# A nanobody against a pyridoxamine 5'-phosphate oxidase family protein

The surface this nanobody covers combines a helical stretch near the target's C-terminus with neighbouring strands and loops. The target is a pyridoxamine 5'-phosphate oxidase family protein from Chloroflexota, possibly a single domain of it. Nothing here is measured: structures and outcomes alike are computed.

Target: MAKMSVEQREAFLATVRLGLLTMLREDGGPTAVPVWFEWDGTAVRVFTGAESLKVKRLQRDPRISLLVVNNVGEPEGWVAFDGSVTIKTEGAIELAERLAERYWDMADPNYEAVLDSWRHGAANLRVLELVPEVIRTG

Starting nanobody: EVQLVESGGGLVQAGGSLRLFCAASGFNNTMSMEAWLRQAPGKRREWVALIGWGPAEYYADSVKDRFTISRDNAKNTVSLQMNSLKPEDTAIYFCARMLHDPRYLWGQGTQVTVSS

Backbone model:
């Protein structure tokens, strides 16, 4: 199993990629959904709505794995962040704005209108924050 | 394949009412955030109403107390009840739905025209 250096990992994560967030259902089985994420060198952050299934599941069991993998046609590589999340309200709209800038073309006025609607619903946003217990690479 | 289709638009006199519907075909994403947007001629697209972020619904100031957004999860539909319509409400109205990931789906829109 090839392991990335820290420099390789950071370069891999600098490319805009979806994360695959794996959580535990009530019956103990796994479930996974794609998410936007931010990695700042110390913590992973995802935003979601307060009434989302993500929040409900993570309030019951905060253990996750977030997997980031190369796109088809790119050099093979992946990074996984394992640990337990903390659910926060503070900073959620600011995170959503940063992620919109990263993942969308914000020159498109349709995306600007959607982002404006998020600002009006900002009290219902949450941050899922993970300081990884383990970072795995391959 | 999930698609959104708006309906219920048309011509109405000022002071009248219309009810718009947004139906999704394909997979049911009942925990999604949903919005109504509108675009008047020569103006930028703007949001009108928002549901699904929490227990409350949110409205733009220009439509507050006149419009009501609601969702029927069993039928996988969202509706917008528009009362006390004004000529400035004339626009193409679009529904939008955010899936599990941050992608949005948009419908093609339905025209609402309010005459004096």
């Amino acid at each position: 199993m090839a392991k990335m250096s820290v420099e390789q990992r950071e370069a891999f994560l600098a490319t805009v990629r979806l994360g695959l967030l794996t959580m535990l259902r009530e019956d103990g089985g796994p479930t996974a959904v794609p998410v936007w994420f931010e990695w700042d060198g110390t913590a992973v952050r995802v935003f979601t709505g307060a009434e989302s299934l993500k929040v409900k599941r993570l309030q019951r069991d905060p253990r996750i794995s977030l997997l980031v993998v190369n796109n088809v046609g790119e050099p093979e590589g992946w990074v996984a962040f394992d640990g337990s999340v903390t659910i926060k309200t503070e900073g959620a709209i600011e995170l959503a704005e940063r992620l919109a800038e990263r993942y969308w073309d914000m020159a498109d006025p349709n995306y600007e209108a959607v982002l404006d609607s998020w600002r009006h619903g900002a009290a219902n946003l949450r941050v899922l924050e993970l300081v990884p217990e383990v970072i795995r690479t391959g | 394949e999930v698609q959104l289709v708006e309906s219920g638009g048309g011509l109405v006199q000022a002071g009248g009412s219309l009810r718009l519907f947004c139906a999704a075909s394909g997979f049911n994403n009942t925990m999604s955030m949903e919005a109504w947007l509108r675009q008047a001629p020569g103006k930028r697209r703007e949001w009108v109403a928002l549901i699904g972020w929490g227990p409350a619904e949110y409205y733009a100031d220009s439509v507050k107390d006149r419009f009501t957004i609601s969702r029927d999860n069993a039928k996988n539909t969202v509706s917008l009840q528009m009362n006390s319509l004004k000529p400035e409400d004339t626009a193409i109205y679009f529904c939008a739905r955010m899936l599990h990931d941050p992608r949005y789906l948009w419908g093609q829109g339905t025209q609402v025209t309010v005459s004096s």

Numbering runs sequentially along each chain, not by an antibody scheme. Target residues are marked as such, and all others belong to the binder. Each variant is compared with the parent sequence, the best design up to that point.

## CDR2 and its aromatic neighbours

Variant 1 combines G54A and P55L in CDR2. G54 grazes target E51 and N124, and P55 rests against target E51. How would its affinity compare with the parent sequence's?

Prediction: Lower affinity. No reliable pose emerges. Glycine and proline both shape backbone turns, so the loop may be distorted, but neither edit can be singled out.

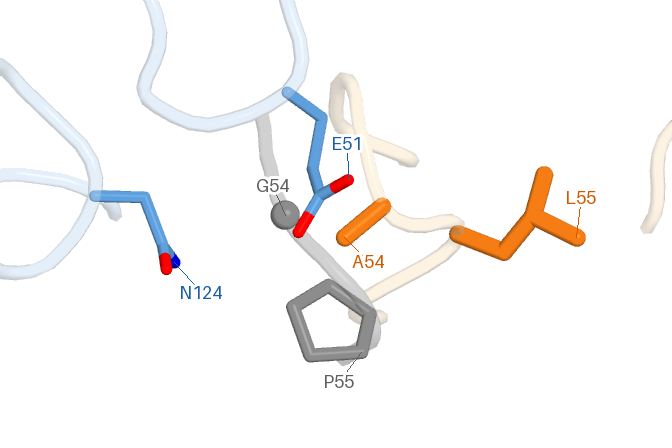
G54A and P55L near target E51 and N124, laid onto the earlier design's pose, with old side chains gray, new ones orange and target residues blue. Dashes in these pictures mark polar contacts in a single prediction; some don't hold up in repeat predictions, and the text doesn't count them.

Variant 2 pairs W53L in CDR2 with Y104P in CDR3. W53 lies against target W118, N124 and L125. Y104 touches target W104, V114 and W118, hydrogen-bonding to the last. How would these edits change the interaction?

Prediction: They likely wouldn't change it, so the parent sequence stays. L53 meets target G121 and L125, while P104 meets target W104 and Y111. New nonpolar contacts may make up for those lost, or one edit may offset the other.

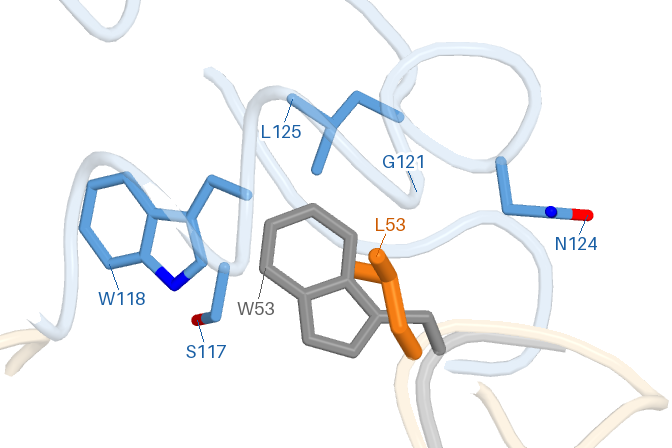
W53L among target S117, W118, G121, N124 and L125.

Variant 3 carries only G54L, replacing the glycine that brushes target E51 and N124. Would ordering it give a better binder?

Prediction: No, a worse one. The model cannot place it with confidence. Leucine may be too bulky here, or the backbone may need glycine's freedom.

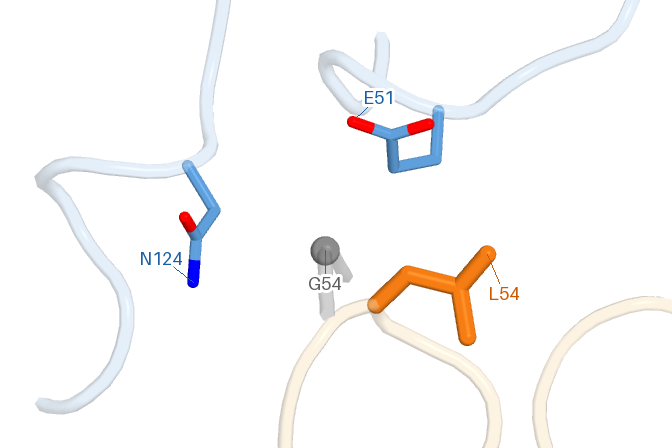
G54L beside target E51 and N124.

Variant 4 differs only by G54H, putting a polar ring where glycine skims target E51 and N124. How would its affinity compare?

Prediction: Lower affinity, again without a dependable pose. Histidine could hydrogen-bond to either neighbour, yet fares like leucine, suggesting that polarity is not the issue.

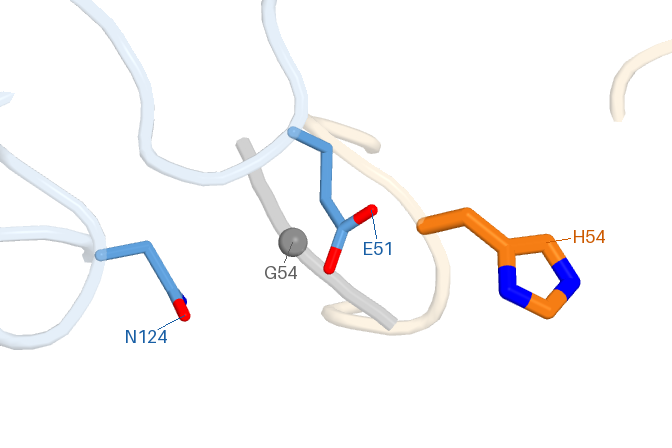
G54H near target E51 and N124, laid onto the earlier design's pose.

## CDR3 at the target's strand

Variant 5 makes P102V in CDR3, where proline sits against target W36. How would it change the interaction?

Prediction: It would strengthen it, and P102V enters the parent sequence. Valine keeps target W36 and also reaches target L18, P34 and V35. Its branched side chain probably fits this nonpolar patch better, and unlike proline it has a backbone NH available for hydrogen bonding.

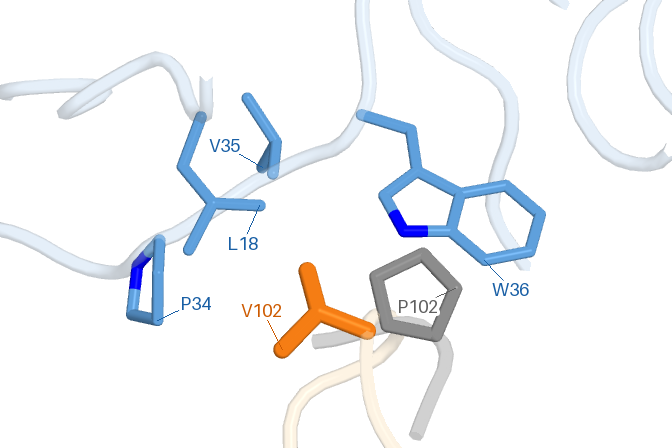
P102V against target L18, P34, V35 and W36.

## The CDR2 glycines

Variant 6 makes G54A alone, adding a methyl group to the residue that grazes target E51 and N124. Would it be a better binder to order?

Prediction: No, a worse one. A54 only brushes target E51, which W53 now also touches. These contacts don't explain the drop. If even alanine is costly, the loop probably needs a backbone shape that glycine adopts most easily.

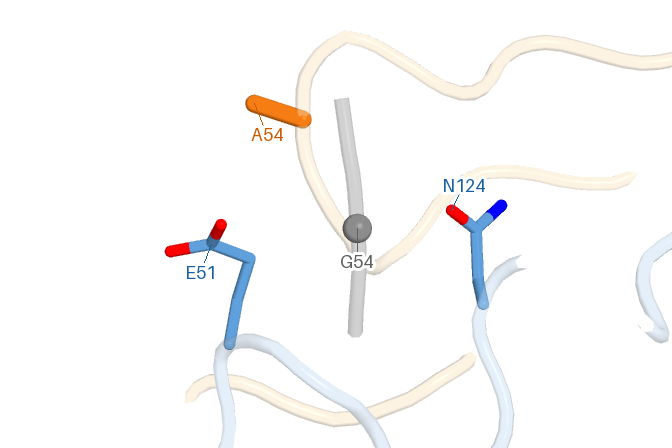
G54A next to target E51 and N124.

Variant 7 combines G52A and G54L. The backbone of G52 hydrogen-bonds to target N124, while G54 lightly touches target E51 and N124. How would its affinity compare?

Prediction: Far lower affinity, with no trustworthy pose. G54L was already unfavourable in an earlier parent sequence. G52A may add strain, but it is never tested alone.

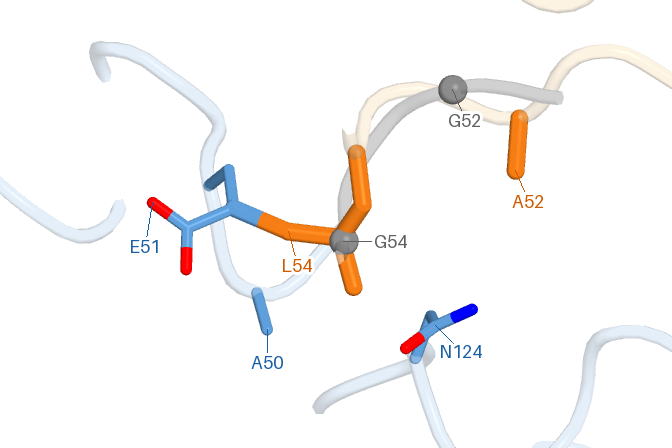
G52A and G54L near target A50, E51 and N124.

## CDR2 against the target's helix

Variant 8 makes Y58H in CDR2, where tyrosine lies on target H120 and G121. How would the interaction change?

Prediction: It likely wouldn't, and Y58 stays. Histidine keeps both contacts and hydrogen-bonds to target N124. Framework W47 gains target A113 but loses its packing and hydrogen bond with target D116, so gains and losses may cancel.

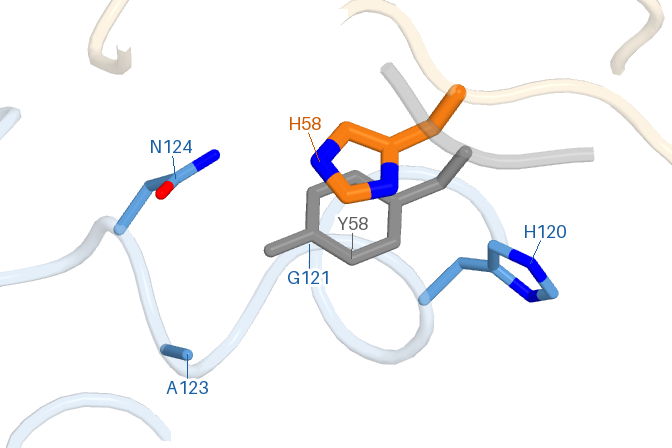
Y58H beside target H120, G121, A123 and N124.

Variant 9 makes Y58R, swapping the same ring on target H120 and G121 for a flexible, charged chain. Would ordering it give a better binder?

Prediction: No, an equivalent one, so it is not kept. Arginine touches only target G121. Elsewhere, L37 meets target N110, M98 meets target W36 and the H100 backbone hydrogen-bonds to target K54, while W106 leaves target Y111. Position 58 appears tolerant.

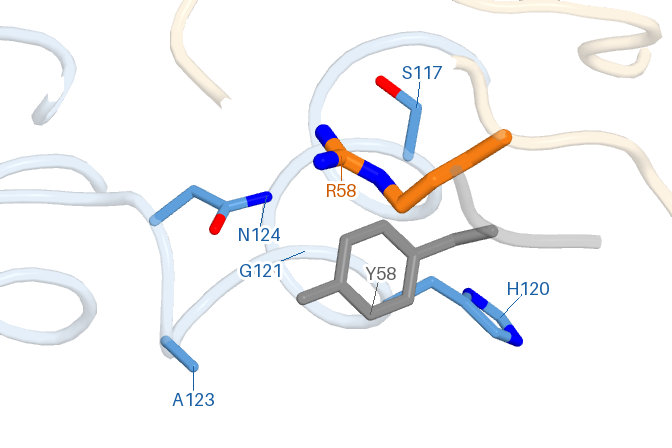
Y58R near target S117, H120, G121 and N124.

## Around target W118 and the helix

Variant 10 pairs A56T in CDR2 with Y104L in CDR3. A56 hardly reaches target N124. Y104 presses on target W104, V114 and W118 and hydrogen-bonds to that W118. How would its affinity compare?

Prediction: Far higher affinity, and both edits join the parent sequence. T56 just brushes target E51, while L104 nestles against target W104, Y111 and V114. M98 gains target W36 and W104, R44 gains target P109, and W106 loses target Y111. Leucine plausibly fits this hydrophobic site better than tyrosine, but neither edit is isolated, so the credit belongs to the pair.

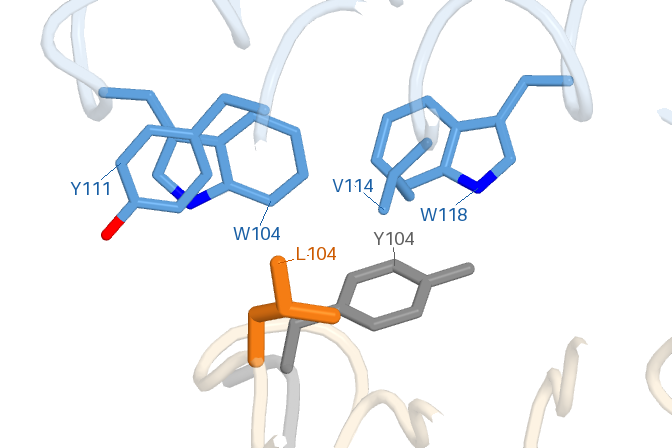
Y104L among target W104, Y111, V114 and W118.

Variant 11 makes G52K in CDR2, where glycine now has only a glancing contact with target N124. What would it do to the interaction?

Prediction: Likely nothing overall, and G52 stays. Lysine hydrogen-bonds to the backbone of target S117 and H120. Y58 gains a hydrogen bond to target N124, while contacts with target P109 and V114 pass between binder residues. The new bonds may only repay the cost of immobilising and desolvating lysine. Still, this glycine seems more replaceable than G54.

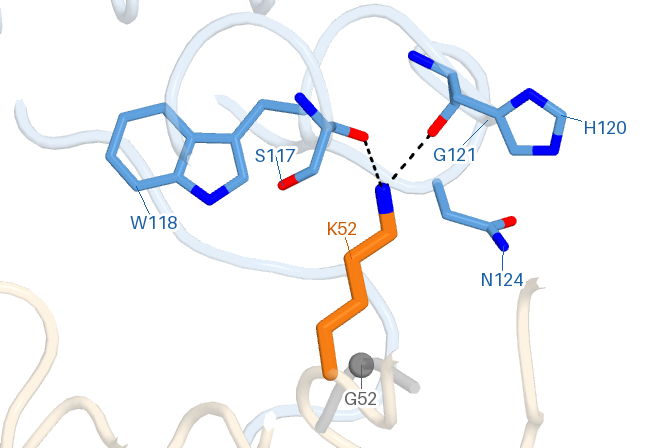
G52K near target S117, W118, H120, G121 and N124.

Variant 12 makes M33E in CDR1, where methionine leans on target W118. Would this be a better binder to order?

Prediction: No, a worse one. Glutamate keeps that contact and adds a hydrogen bond to it, and T56 hydrogen-bonds to target E51. However, R44 loses target P109 and M98 loses target W36. Placing a charge in these nonpolar surroundings probably costs more than the bonds return.

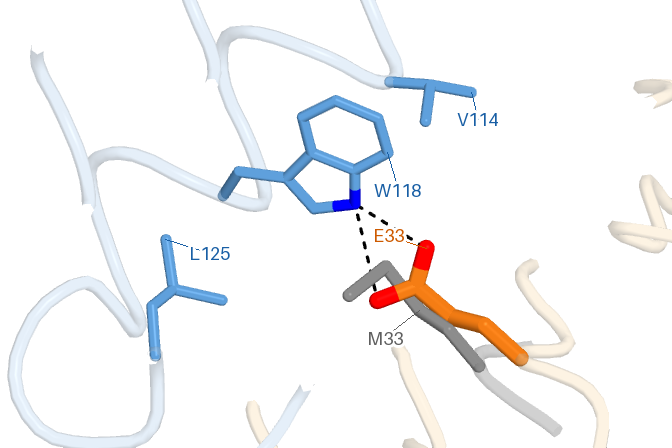
M33E beside target V114, W118 and L125.

## The edge of CDR3

Variant 13 differs only by H100D, replacing a histidine that rests on target P34. How would its affinity compare?

Prediction: Higher affinity, so H100D is carried forward. Aspartate only grazes target P34 and K54, and V102 loses target L18, so packing doesn't explain the gain. A negative charge near target K54 may help, although D100 forms no salt bridge.

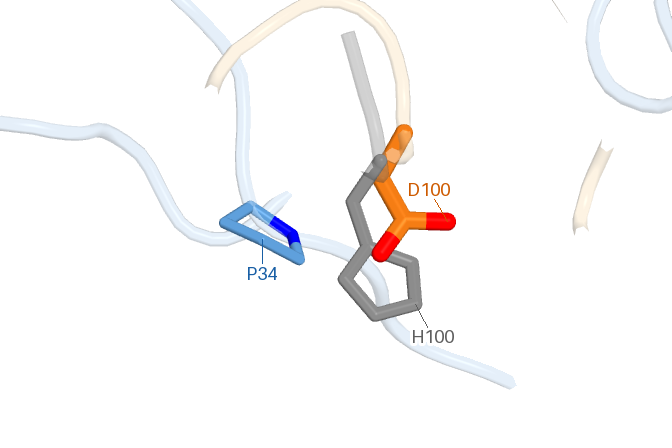
H100D next to target P34.

## The CDR2 turn

Variant 14 makes G54R, bringing a positive charge to the glycine that skims target E51 and N124. How would it change the interaction?

Prediction: It would weaken it greatly. Arginine packs against target E51 and forms a salt bridge with it. W53 gains side-on company from the same residue, and M33 reaches target N124. But W53 loses target F47 and its backbone hydrogen bonds to target A50 and E51. As with the other replacements, the likely cost is a reshaped turn, which the salt bridge cannot repay.

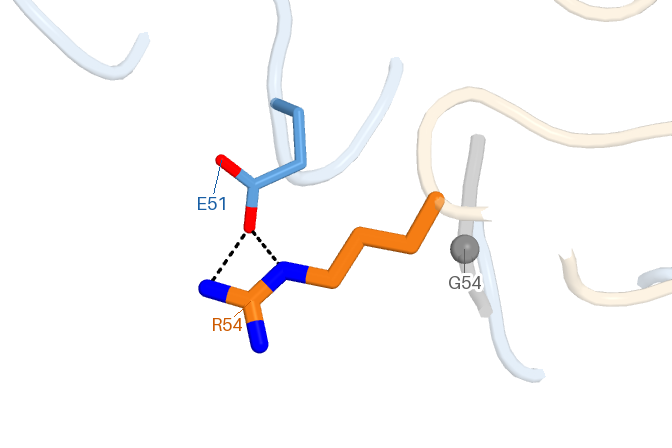
G54R at target E51, with the old binder laid onto the new pose.

Variant 15 combines W53P with L99D in CDR3. W53 contacts target F47, G49, W118 and L125, and hydrogen-bonds backbone to backbone with target A50 and E51. L99 has no persistent target contact. Would ordering it give a better binder?

Prediction: No, a far worse one. P53 keeps the backbone bonds but packs only against target G49 and S52. D99 stays clear of the target, and Y58 gains target N124. Emptying the tryptophan's site is a plausible cause, though L99D could disturb CDR3. Variant 2 tolerated leucine at 53, but in a different background.

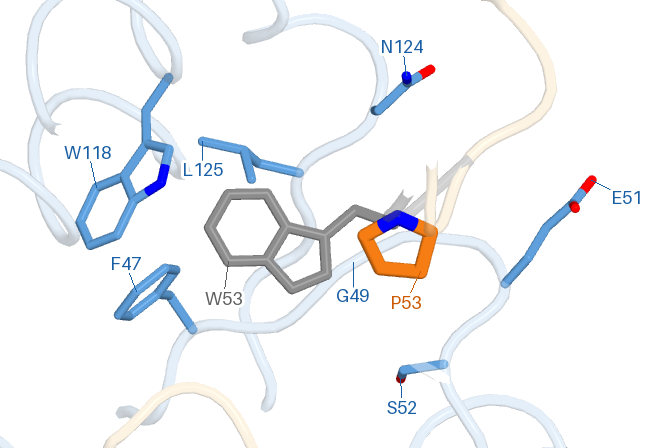
W53P among target F47, G49, E51, S52, W118 and L125.

## What this target wants

The best design is variant 13, carrying A56T, H100D, P102V and Y104L. It is predicted to bind far better than the start, with a confidently modelled interface.

Its sequence: EVQLVESGGGLVQAGGSLRLFCAASGFNNTMSMEAWLRQAPGKRREWVALIGWGPTEYYADSVKDRFTISRDNAKNTVSLQMNSLKPEDTAIYFCARMLDDVRLLWGQGTQVTVSS

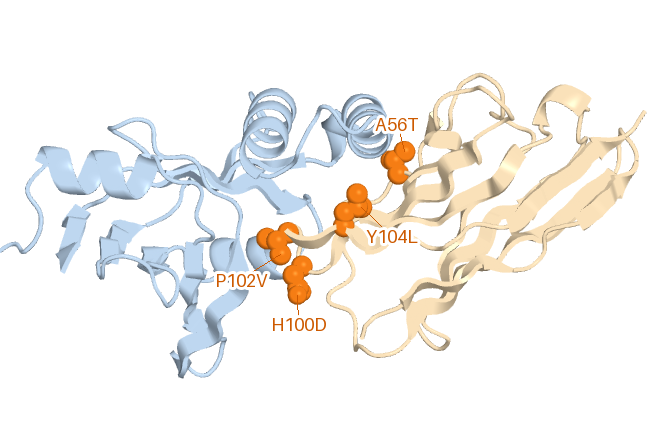
The final complex, with the target pale blue, the binder pale orange and side chains that differ from the start as orange spheres.

The predictions favor compact nonpolar side chains in CDR3: valine at 102 on target P34, V35 and W36, with a backbone hydrogen bond to the last, and leucine at 104 on target W104, Y111 and V114, supported together with T56. They favor aspartate at 100, beside D101, which salt-bridges to target K54 and hydrogen-bonds to target T48.

Target W118 is covered by the hydrophobic M33, W53 and M98, and W53 also ties CDR2 to the backbone of target A50 and E51. Framework residues including R45, W47 and W106 hold the helical stretch from target N110 to H120, though they are never varied. Position 52 tolerates lysine, and 58 tolerates histidine or arginine, without predicted gain.

The predictions argue for keeping glycine at 54, avoiding a negative charge at 33 and avoiding W53P with L99D. On this surface, they favor nonpolar fit and an undisturbed CDR2 turn over simply adding hydrogen bonds or salt bridges.